Redesigning an antibody Fv against a Nocardia immunity protein

The starting design is an antibody Fv modelled across a helix and neighbouring strands of its target, immunity protein 8 of a Nocardia polymorphic toxin system. Every structure here, and every gain, loss or neutral effect, is computed rather than measured.

Target: MNIDVALTVRGLANEREWVGTTDLLVEVFEDERLENEVFVWMGETEDGLFVRAESDYPVIFSGFFRWSAAFEDRLTRRVTALVPHARVAFDWGYPDEE

Starting design: VH: EVQLVQSGAEVKKPGESLKISCKGSGYDFTYSTIGWVRQMPGKGLEWMGIISIYDSKTRYSPSFQGQVTISADKSISTAYLQWSSLKASDTAMYYCARADMGTEDPQILAYWGQGTLVTVSS VL: QSVLTQPPSVSGAPGQRVTISCTGSSSNIGAGYDVHWYQQLPGTAPKLLIYGNNKRPSGVPDRFSGSKSGTSASLAITGLQSEDEADYYCQSRGESRSSGVFGGGTKLTVL

The predicted pose of the binder on its target:
Amino acid sequence: MNIDVALTVRGLANEREWVGTTDLLVEVFEDERLENEVFVWMGETEDGLFVRAESDYPVIFSGFFRWSAAFEDRLTRRVTALVPHARVAFDWGYPDEE
Amino acid sequence: EVQLVQSGAEVKKPGESLKISCKGSGYDFTYSTIGWVRQMPGKGLEWMGIISIYDSKTRYSPSFQGQVTISADKSISTAYLQWSSLKASDTAMYYCARADMGTEDPQILAYWGQGTLVTVSS
Amino acid sequence: QSVLTQPPSVSGAPGQRVTISCTGSSSNIGAGYDVHWYQQLPGTAPKLLIYGNNKRPSGVPDRFSGSKSGTSASLAITGLQSEDEADYYCQSRGESRSSGVFGGGTKLTVL
């Protein structure tokens, strides 16, 4: 199944949270062996600092929906353990359905 | 004050290598994304690619994949654009820009360098 | 060649309103991706003029405004001044998710 990987961590208040969240996302995608497919970048909006991860091209998954449910839960728990007020949003794309 | 200062103009011959630089100051360069933009003489702006300084990961526009190398040295707050073998068609103005402000999709180019003119002729 | 189409030129007299269009497709602007606008004065680097469709960075006068509807975006300039004579570029999402693309650019002439 081809998937557009996309997620954002918002509501980061300072450099420690921003860097810590970036390091966490980089580690997470290295553990998934997606470090060459997923681009992690840091930015700022009116609502605060954010970190975003997204794939440039669709990533091939086997059993995506089972994997994503577990991945979302684990990532959200790890992020909120690091930054309790952070907001994690997942923006998965399904190019096979378009 | 956020500034991006690029290396000076270059006059080169086809087949020569070149590495131009973009040095950031007035902010923490480590946590930024730097984009490179080409403008051929009398033409519009072309998105070339970006680098996340923190982990040195790069993404290229399809038109530029394999044509140039984007890199950085975060210890001196500098990003680079590099050719292994220049062609006459590489004659252009090259801008770097900080791509880490405003919105999440797509990134904006909030602060721009002054540009580096590269002239490649026999 | 560009997936974002702009008129090559527009013109207006001082004090008038002009608009510059940026036409995309259902796969970019029509999919809800943001449009940004840049001004390039003659002989200078581009500068950010409008971001996130309609937001102005600090220092950009409110006579510059942006909008987005359907598959198109528009830059409006009211109270046109001679110093507004420049090239204007829209930018949105490119063919890949992590890249941008510029429109072809519009030369604004102040009569």

Numbering is sequential along each chain. Binder residues are labelled VH or VL, and unlabelled residues belong to the target. VH Y31 and VH Y54 lie against the helix, hydrogen bonding to E15 and D23 respectively. CDR-H2 covers strand residue F39, CDR-H3 reaches W41 and R10, and CDR-L3 meets the stretch from E54 to Y57. Each round alters the parent, the best design so far, and swaps are kept only when the variant comes out ahead.

Round 1 makes VH Q107R in CDR-H3, which is predicted to be helpful and is kept. The glutamine rested on W41, while the arginine has no steady partner. The benefit may be indirect, since VH P106 now meets W41 and VL R97 gains a salt bridge to D4.

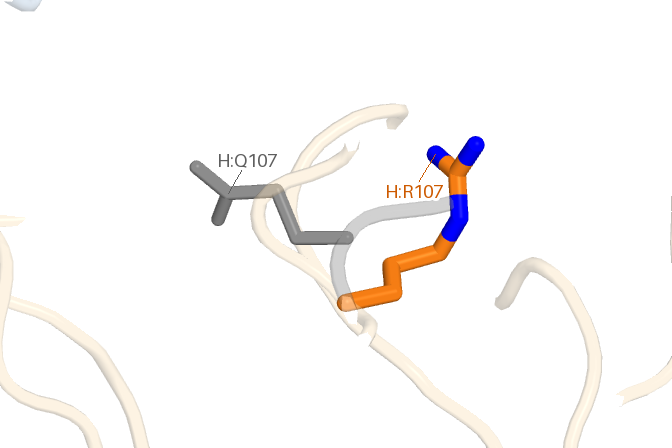
VH Q107R, with the old side chain (gray) overlaid on the new (orange); target residues, blue in close-ups, are too distant to appear. The close-ups each come from a single predicted structure, whose polar contacts are dashed; only those that persist from model to model count as bonds in the text.

Round 2 tries VH Y54M/G102H, and the modelled interaction gets weaker. In CDR-H2, the tyrosine covered V19, T22 and M42 and bonded to D23, whereas methionine only grazes V19 and M42. The histidine's new hydrogen bond to E46 apparently does not compensate.

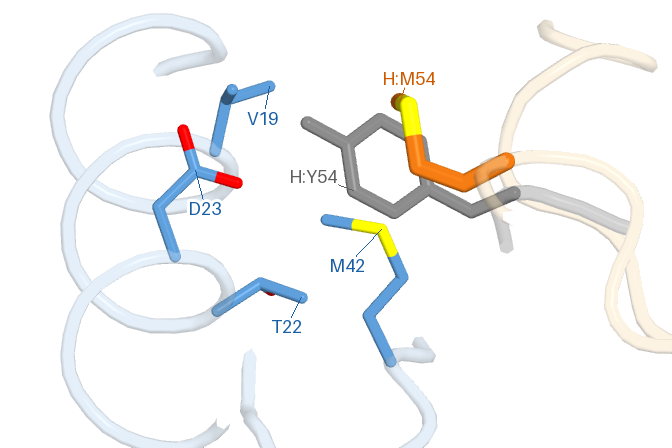
VH Y54M beside V19, T22, D23 and M42.

In round 3, VH Y54F/G102A with VL E95S comes out behind in the prediction. Phenylalanine preserves the ring's contacts but lacks the hydroxyl that bonded to D23. The other swaps leave their faint contacts unchanged, making that bond the likeliest loss.

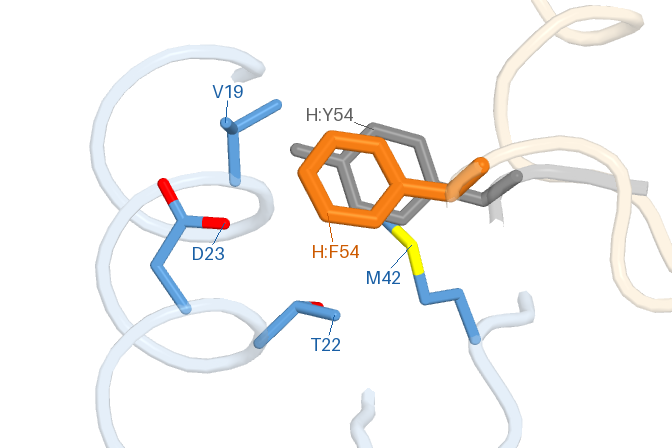
VH Y54F beside V19, T22, D23 and M42.

Round 4 tests VH Y54V alone, and the predicted effect is strongly negative. The binder can no longer be placed reliably. Valine has neither the ring's reach nor its hydroxyl, which suggests that the tyrosine anchors this loop to the helix.

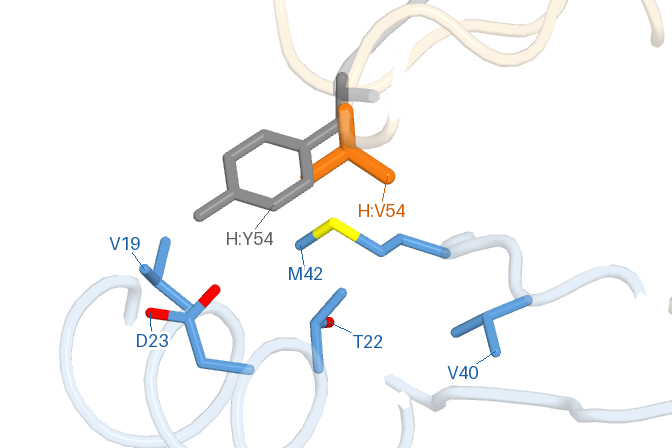
VH Y54V with V19, T22, D23 and M42.

Round 5, VH T33M in CDR-H1, is predicted to be harmless but no better, so the parent stays. Threonine skimmed W41, and the longer methionine lies against both F39 and W41. Extra nonpolar contact does not always pay.

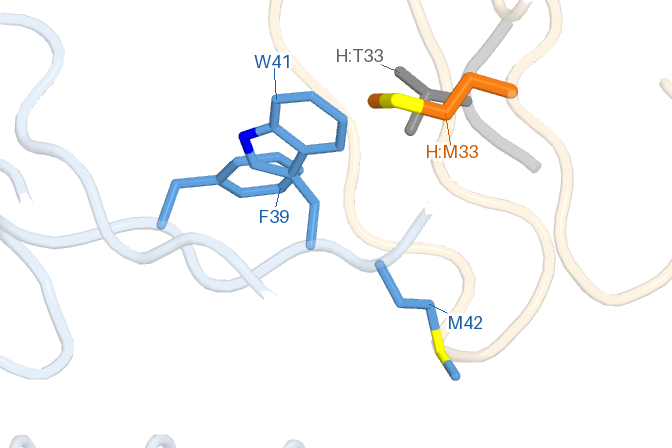
VH T33M near F39, W41 and M42.

Round 6 combines VH Y31I/T58F/P106I and falls behind in the prediction. In CDR-H1, VH I31 retains W18 and M42 but loses V19 and the E15 hydrogen bond. This plausibly outweighs the added reach of VH I106 to F39, while VH F58 remains peripheral.

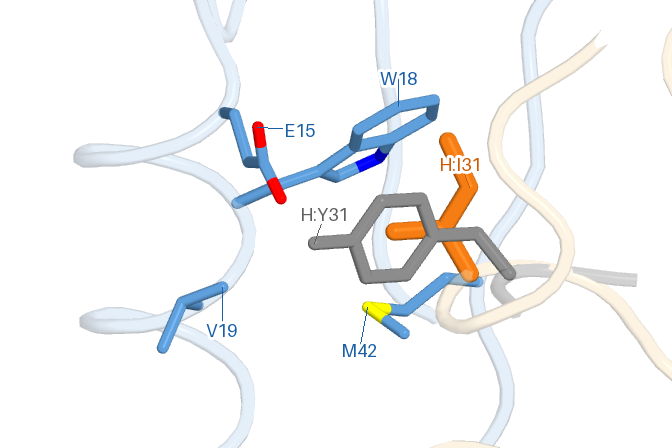
VH Y31I beside E15, W18, V19 and M42.

With VH Y31F/R59G in round 7, the predicted effect is negative. Phenylalanine keeps the helix contacts without the E15 hydrogen bond, and glycine removes a CDR-H2 side chain that lay across F39 and D56. Either loss could be responsible.

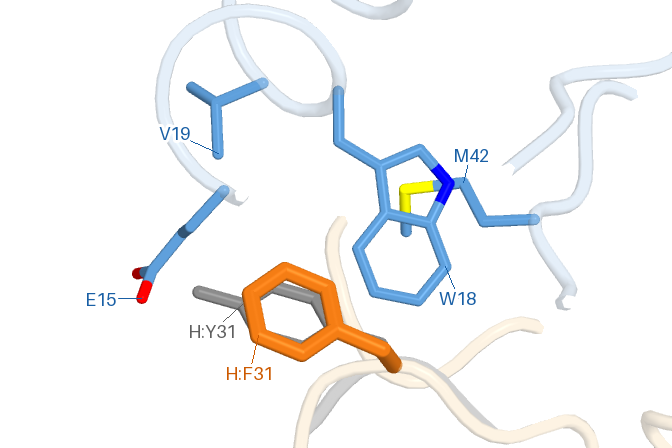
VH Y31F beside E15, W18, V19 and M42.

Round 8 introduces VL K55N/S96N, and the modelled interaction gets much weaker. The CDR-L2 lysine had no steady contact, while the CDR-L3 serine sat against D56 and Y57. Asparagine may fit poorly there, but without a reliable pose the cause remains uncertain.

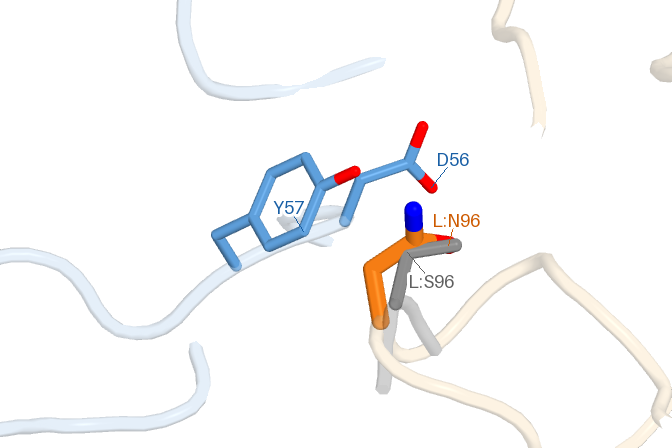
VL S96N overlaid on the parent's pose, near D56 and Y57.

In round 9, VH T33L/M101Q/G102S comes out ahead in the prediction and becomes the parent. Where methionine only brushed E44, VH Q101 in CDR-H3 touches W41, hydrogen bonds to the M42 backbone and pairs its own backbone with that of E44. An amide suits a strand's exposed polar groups. Leucine meets F39 and W41, as the neutral methionine swap did, and serine stays marginal. Glutamine is thus a plausible source of the gain, though it is not tested alone.

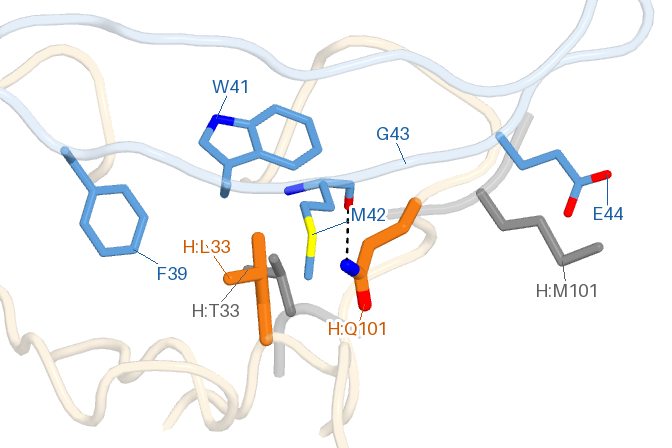
VH T33L/M101Q along F39, W41, M42 and E44.

Round 10 joins VH Y54Q/E104Q to VL R97Y and is predicted to be harmful. VH Q54 loses the helix contacts, and VH Q104 trades the R10 salt bridge for hydrogen bonds to T8 and R52. VL Y97 reaches F39 and W41 and keeps the backbone bond to D56, but an uncharged ring cannot retain arginine's salt bridges to D4 and E54.

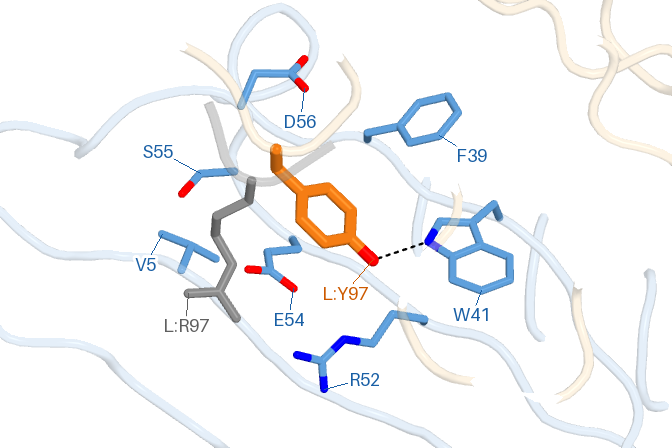
VL R97Y among F39, W41, E54 and D56.

Round 11 makes VH S52F/E104D; the modelled interaction gets stronger, and both swaps are kept. In CDR-H2, serine touched only F39, whereas phenylalanine spans the hydrophobic run from F39 to M42. The shorter aspartate stays against R52 but gives up F50 and the R10 salt bridge. That bridge appears dispensable here, perhaps offset by the new ring.

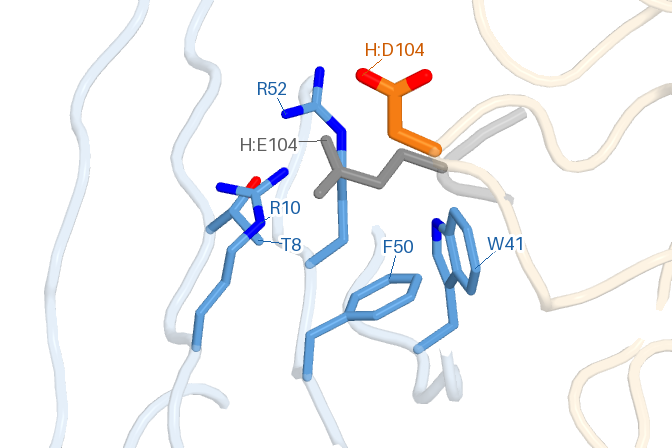
VH E104D near R10, F50 and R52.

For VH Y31M/F52H in round 12, the predicted effect is negative. Methionine loses V19 and the E15 hydrogen bond. Histidine adds bonds to the V40 and M42 backbone but is less hydrophobic than phenylalanine, so either swap may carry a cost.

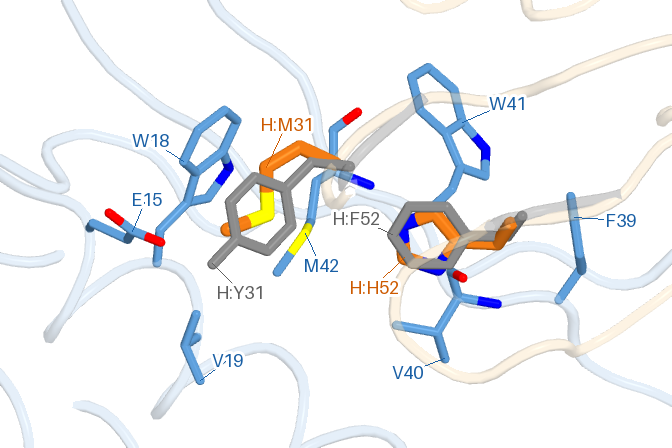
VH Y31M/F52H with E15, W18, V19 and F39 through M42.

Round 13, VH Y31R/K57F with VL S96Q, comes out far behind in the prediction. Arginine exchanges tyrosine's hydrogen bond to E15 for a salt bridge and loses V19, while glutamine adds a bond to D56. Phenylalanine settles on F39 as VH I50 and VH R59 lose it. Crowding is possible, but the contacts do not clearly explain so large a drop.

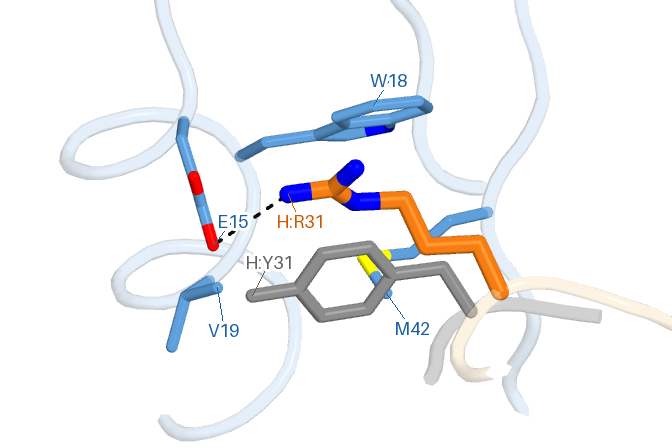
VH Y31R beside E15, W18, V19 and M42.

Round 14 pairs VH P106A with VL S98R, and the modelled interaction weakens. Alanine still touches W41 but may loosen CDR-H3. Arginine replaces serine's hydrogen bond to D56 with a salt bridge and loses F39, so a small polar residue may fit this spot better.

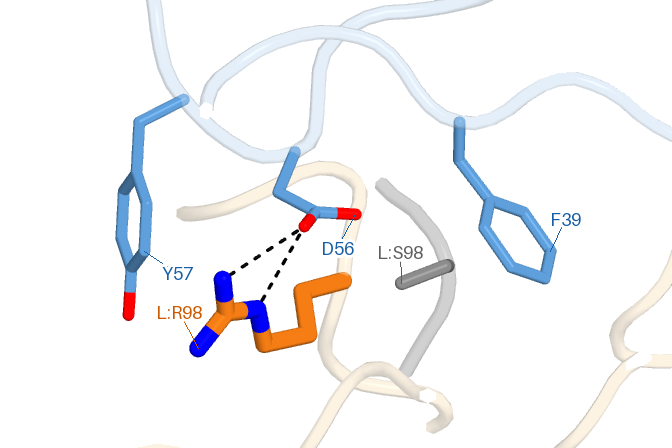
VL S98R near F39, D56 and Y57.

In round 15, VH Y54I/K57W/Q101L is predicted to be very harmful. Isoleucine loses the D23 bond, and leucine makes nonpolar contacts in place of glutamine's bonds to the strand. Tryptophan bonds to the E35 and N36 backbone, but the pose shifts and VH Y31 leaves E15 for D23. Losing these polar anchors together probably unsettles the fit.

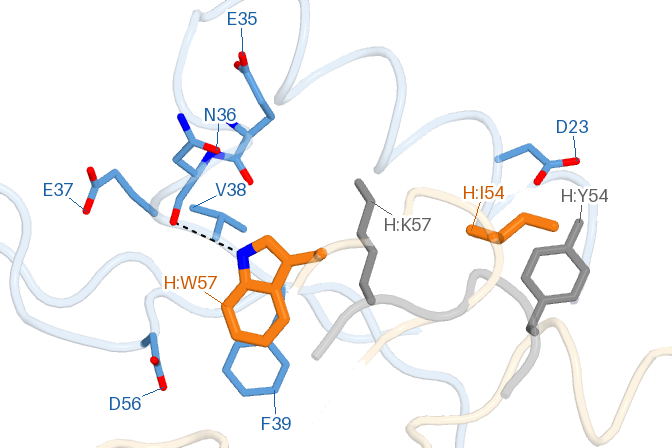
VH Y54I/K57W with D23, E35, N36, F39 and D56.

Round 16 tries VH D55N/K57D in CDR-H2; the predicted effect is positive, and the pair is carried forward. Aspartate rests against F39, which lysine only skimmed, and VH R59 gains a bond to the N36 backbone. Asparagine, like its predecessor, just brushes V26. The shorter VH D57 may leave its neighbours room that the aromatic replacements did not.

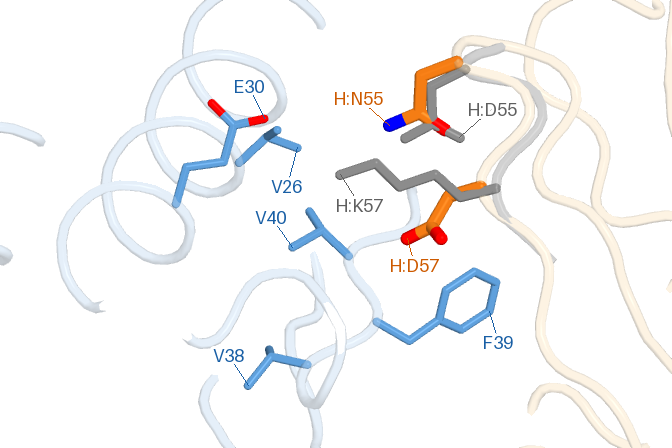
VH D55N/K57D near V26, E30 and F39.

Round 17 makes VH A99I in CDR-H3, which comes out ahead in the prediction and is kept. Neither side chain steadily touches the target, so the larger one may act by supporting the loops from within. VL R97 gains hydrogen bonds to S55 and the V5 backbone, gives up its D4 salt bridge and escapes the like charge of R52.

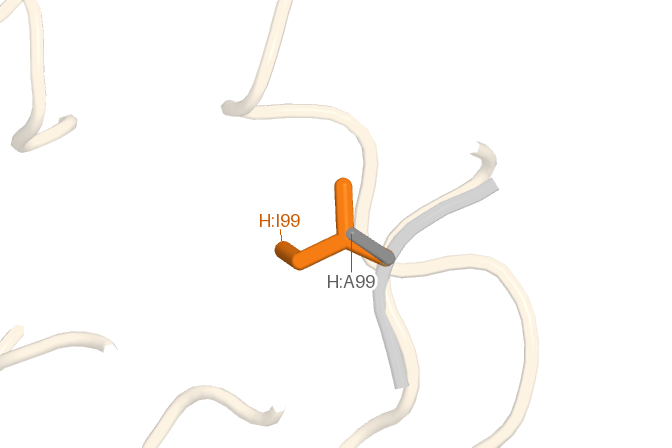
VH A99I, with no target residue near enough to draw.

In round 18, VH R59K with VL S98D is predicted to be harmful. Lysine retains F39 but loses the D56 salt bridge and the bonds that arginine's branched tip made to the E35, N36 and V38 backbone. Aspartate loses serine's contacts with F39 and D56, possibly repelled by the latter's negative charge.

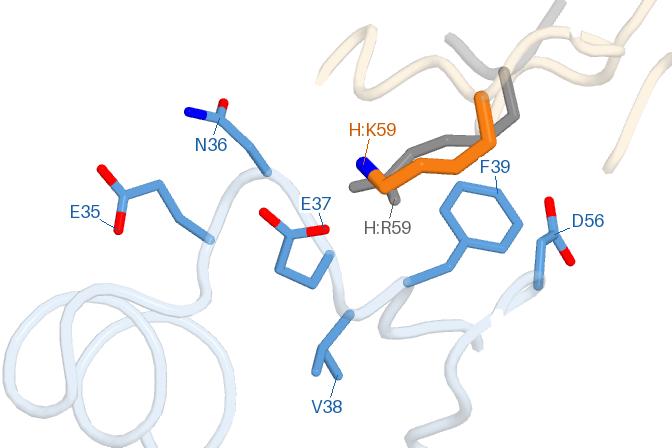
VH R59K among E35, N36, V38, F39 and D56.

The best design is the parent from round 17, carrying VH T33L/S52F/D55N/K57D/A99I/M101Q/G102S/E104D/Q107R with VL unchanged. It comes out far ahead of the start in the prediction, with a confidently modelled interface.

Final design: VH: EVQLVQSGAEVKKPGESLKISCKGSGYDFTYSLIGWVRQMPGKGLEWMGIIFIYNSDTRYSPSFQGQVTISADKSISTAYLQWSSLKASDTAMYYCARIDQSTDDPRILAYWGQGTLVTVSS VL: QSVLTQPPSVSGAPGQRVTISCTGSSSNIGAGYDVHWYQQLPGTAPKLLIYGNNKRPSGVPDRFSGSKSGTSASLAITGLQSEDEADYYCQSRGESRSSGVFGGGTKLTVL

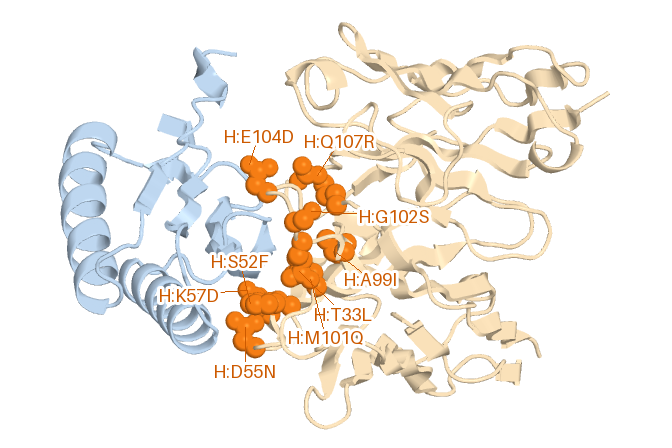
The final complex, with the target pale blue, the binder pale orange and changed side chains as orange spheres.

Against this target, the predictions favor tyrosines at VH 31 and VH 54, whose rings cover the helix while their hydroxyls bond to E15 and D23. Along the strand from F39 to E44, they favor hydrophobic VH L33 and VH F52 beside the backbone-bonding VH Q101, although each arrived with other swaps. The acidic patch around E54 and D56 suits arginines at VH 59 and VL 97, with small serines at VL 96 and VL 98. Away from direct contact, VH I99 and VH R107 are each predicted to help. The changes to avoid are those found in the losing variants: removing either tyrosine's hydroxyl, placing a bulky ring at VH 57, or giving up a fitted hydrogen bond for a new salt bridge.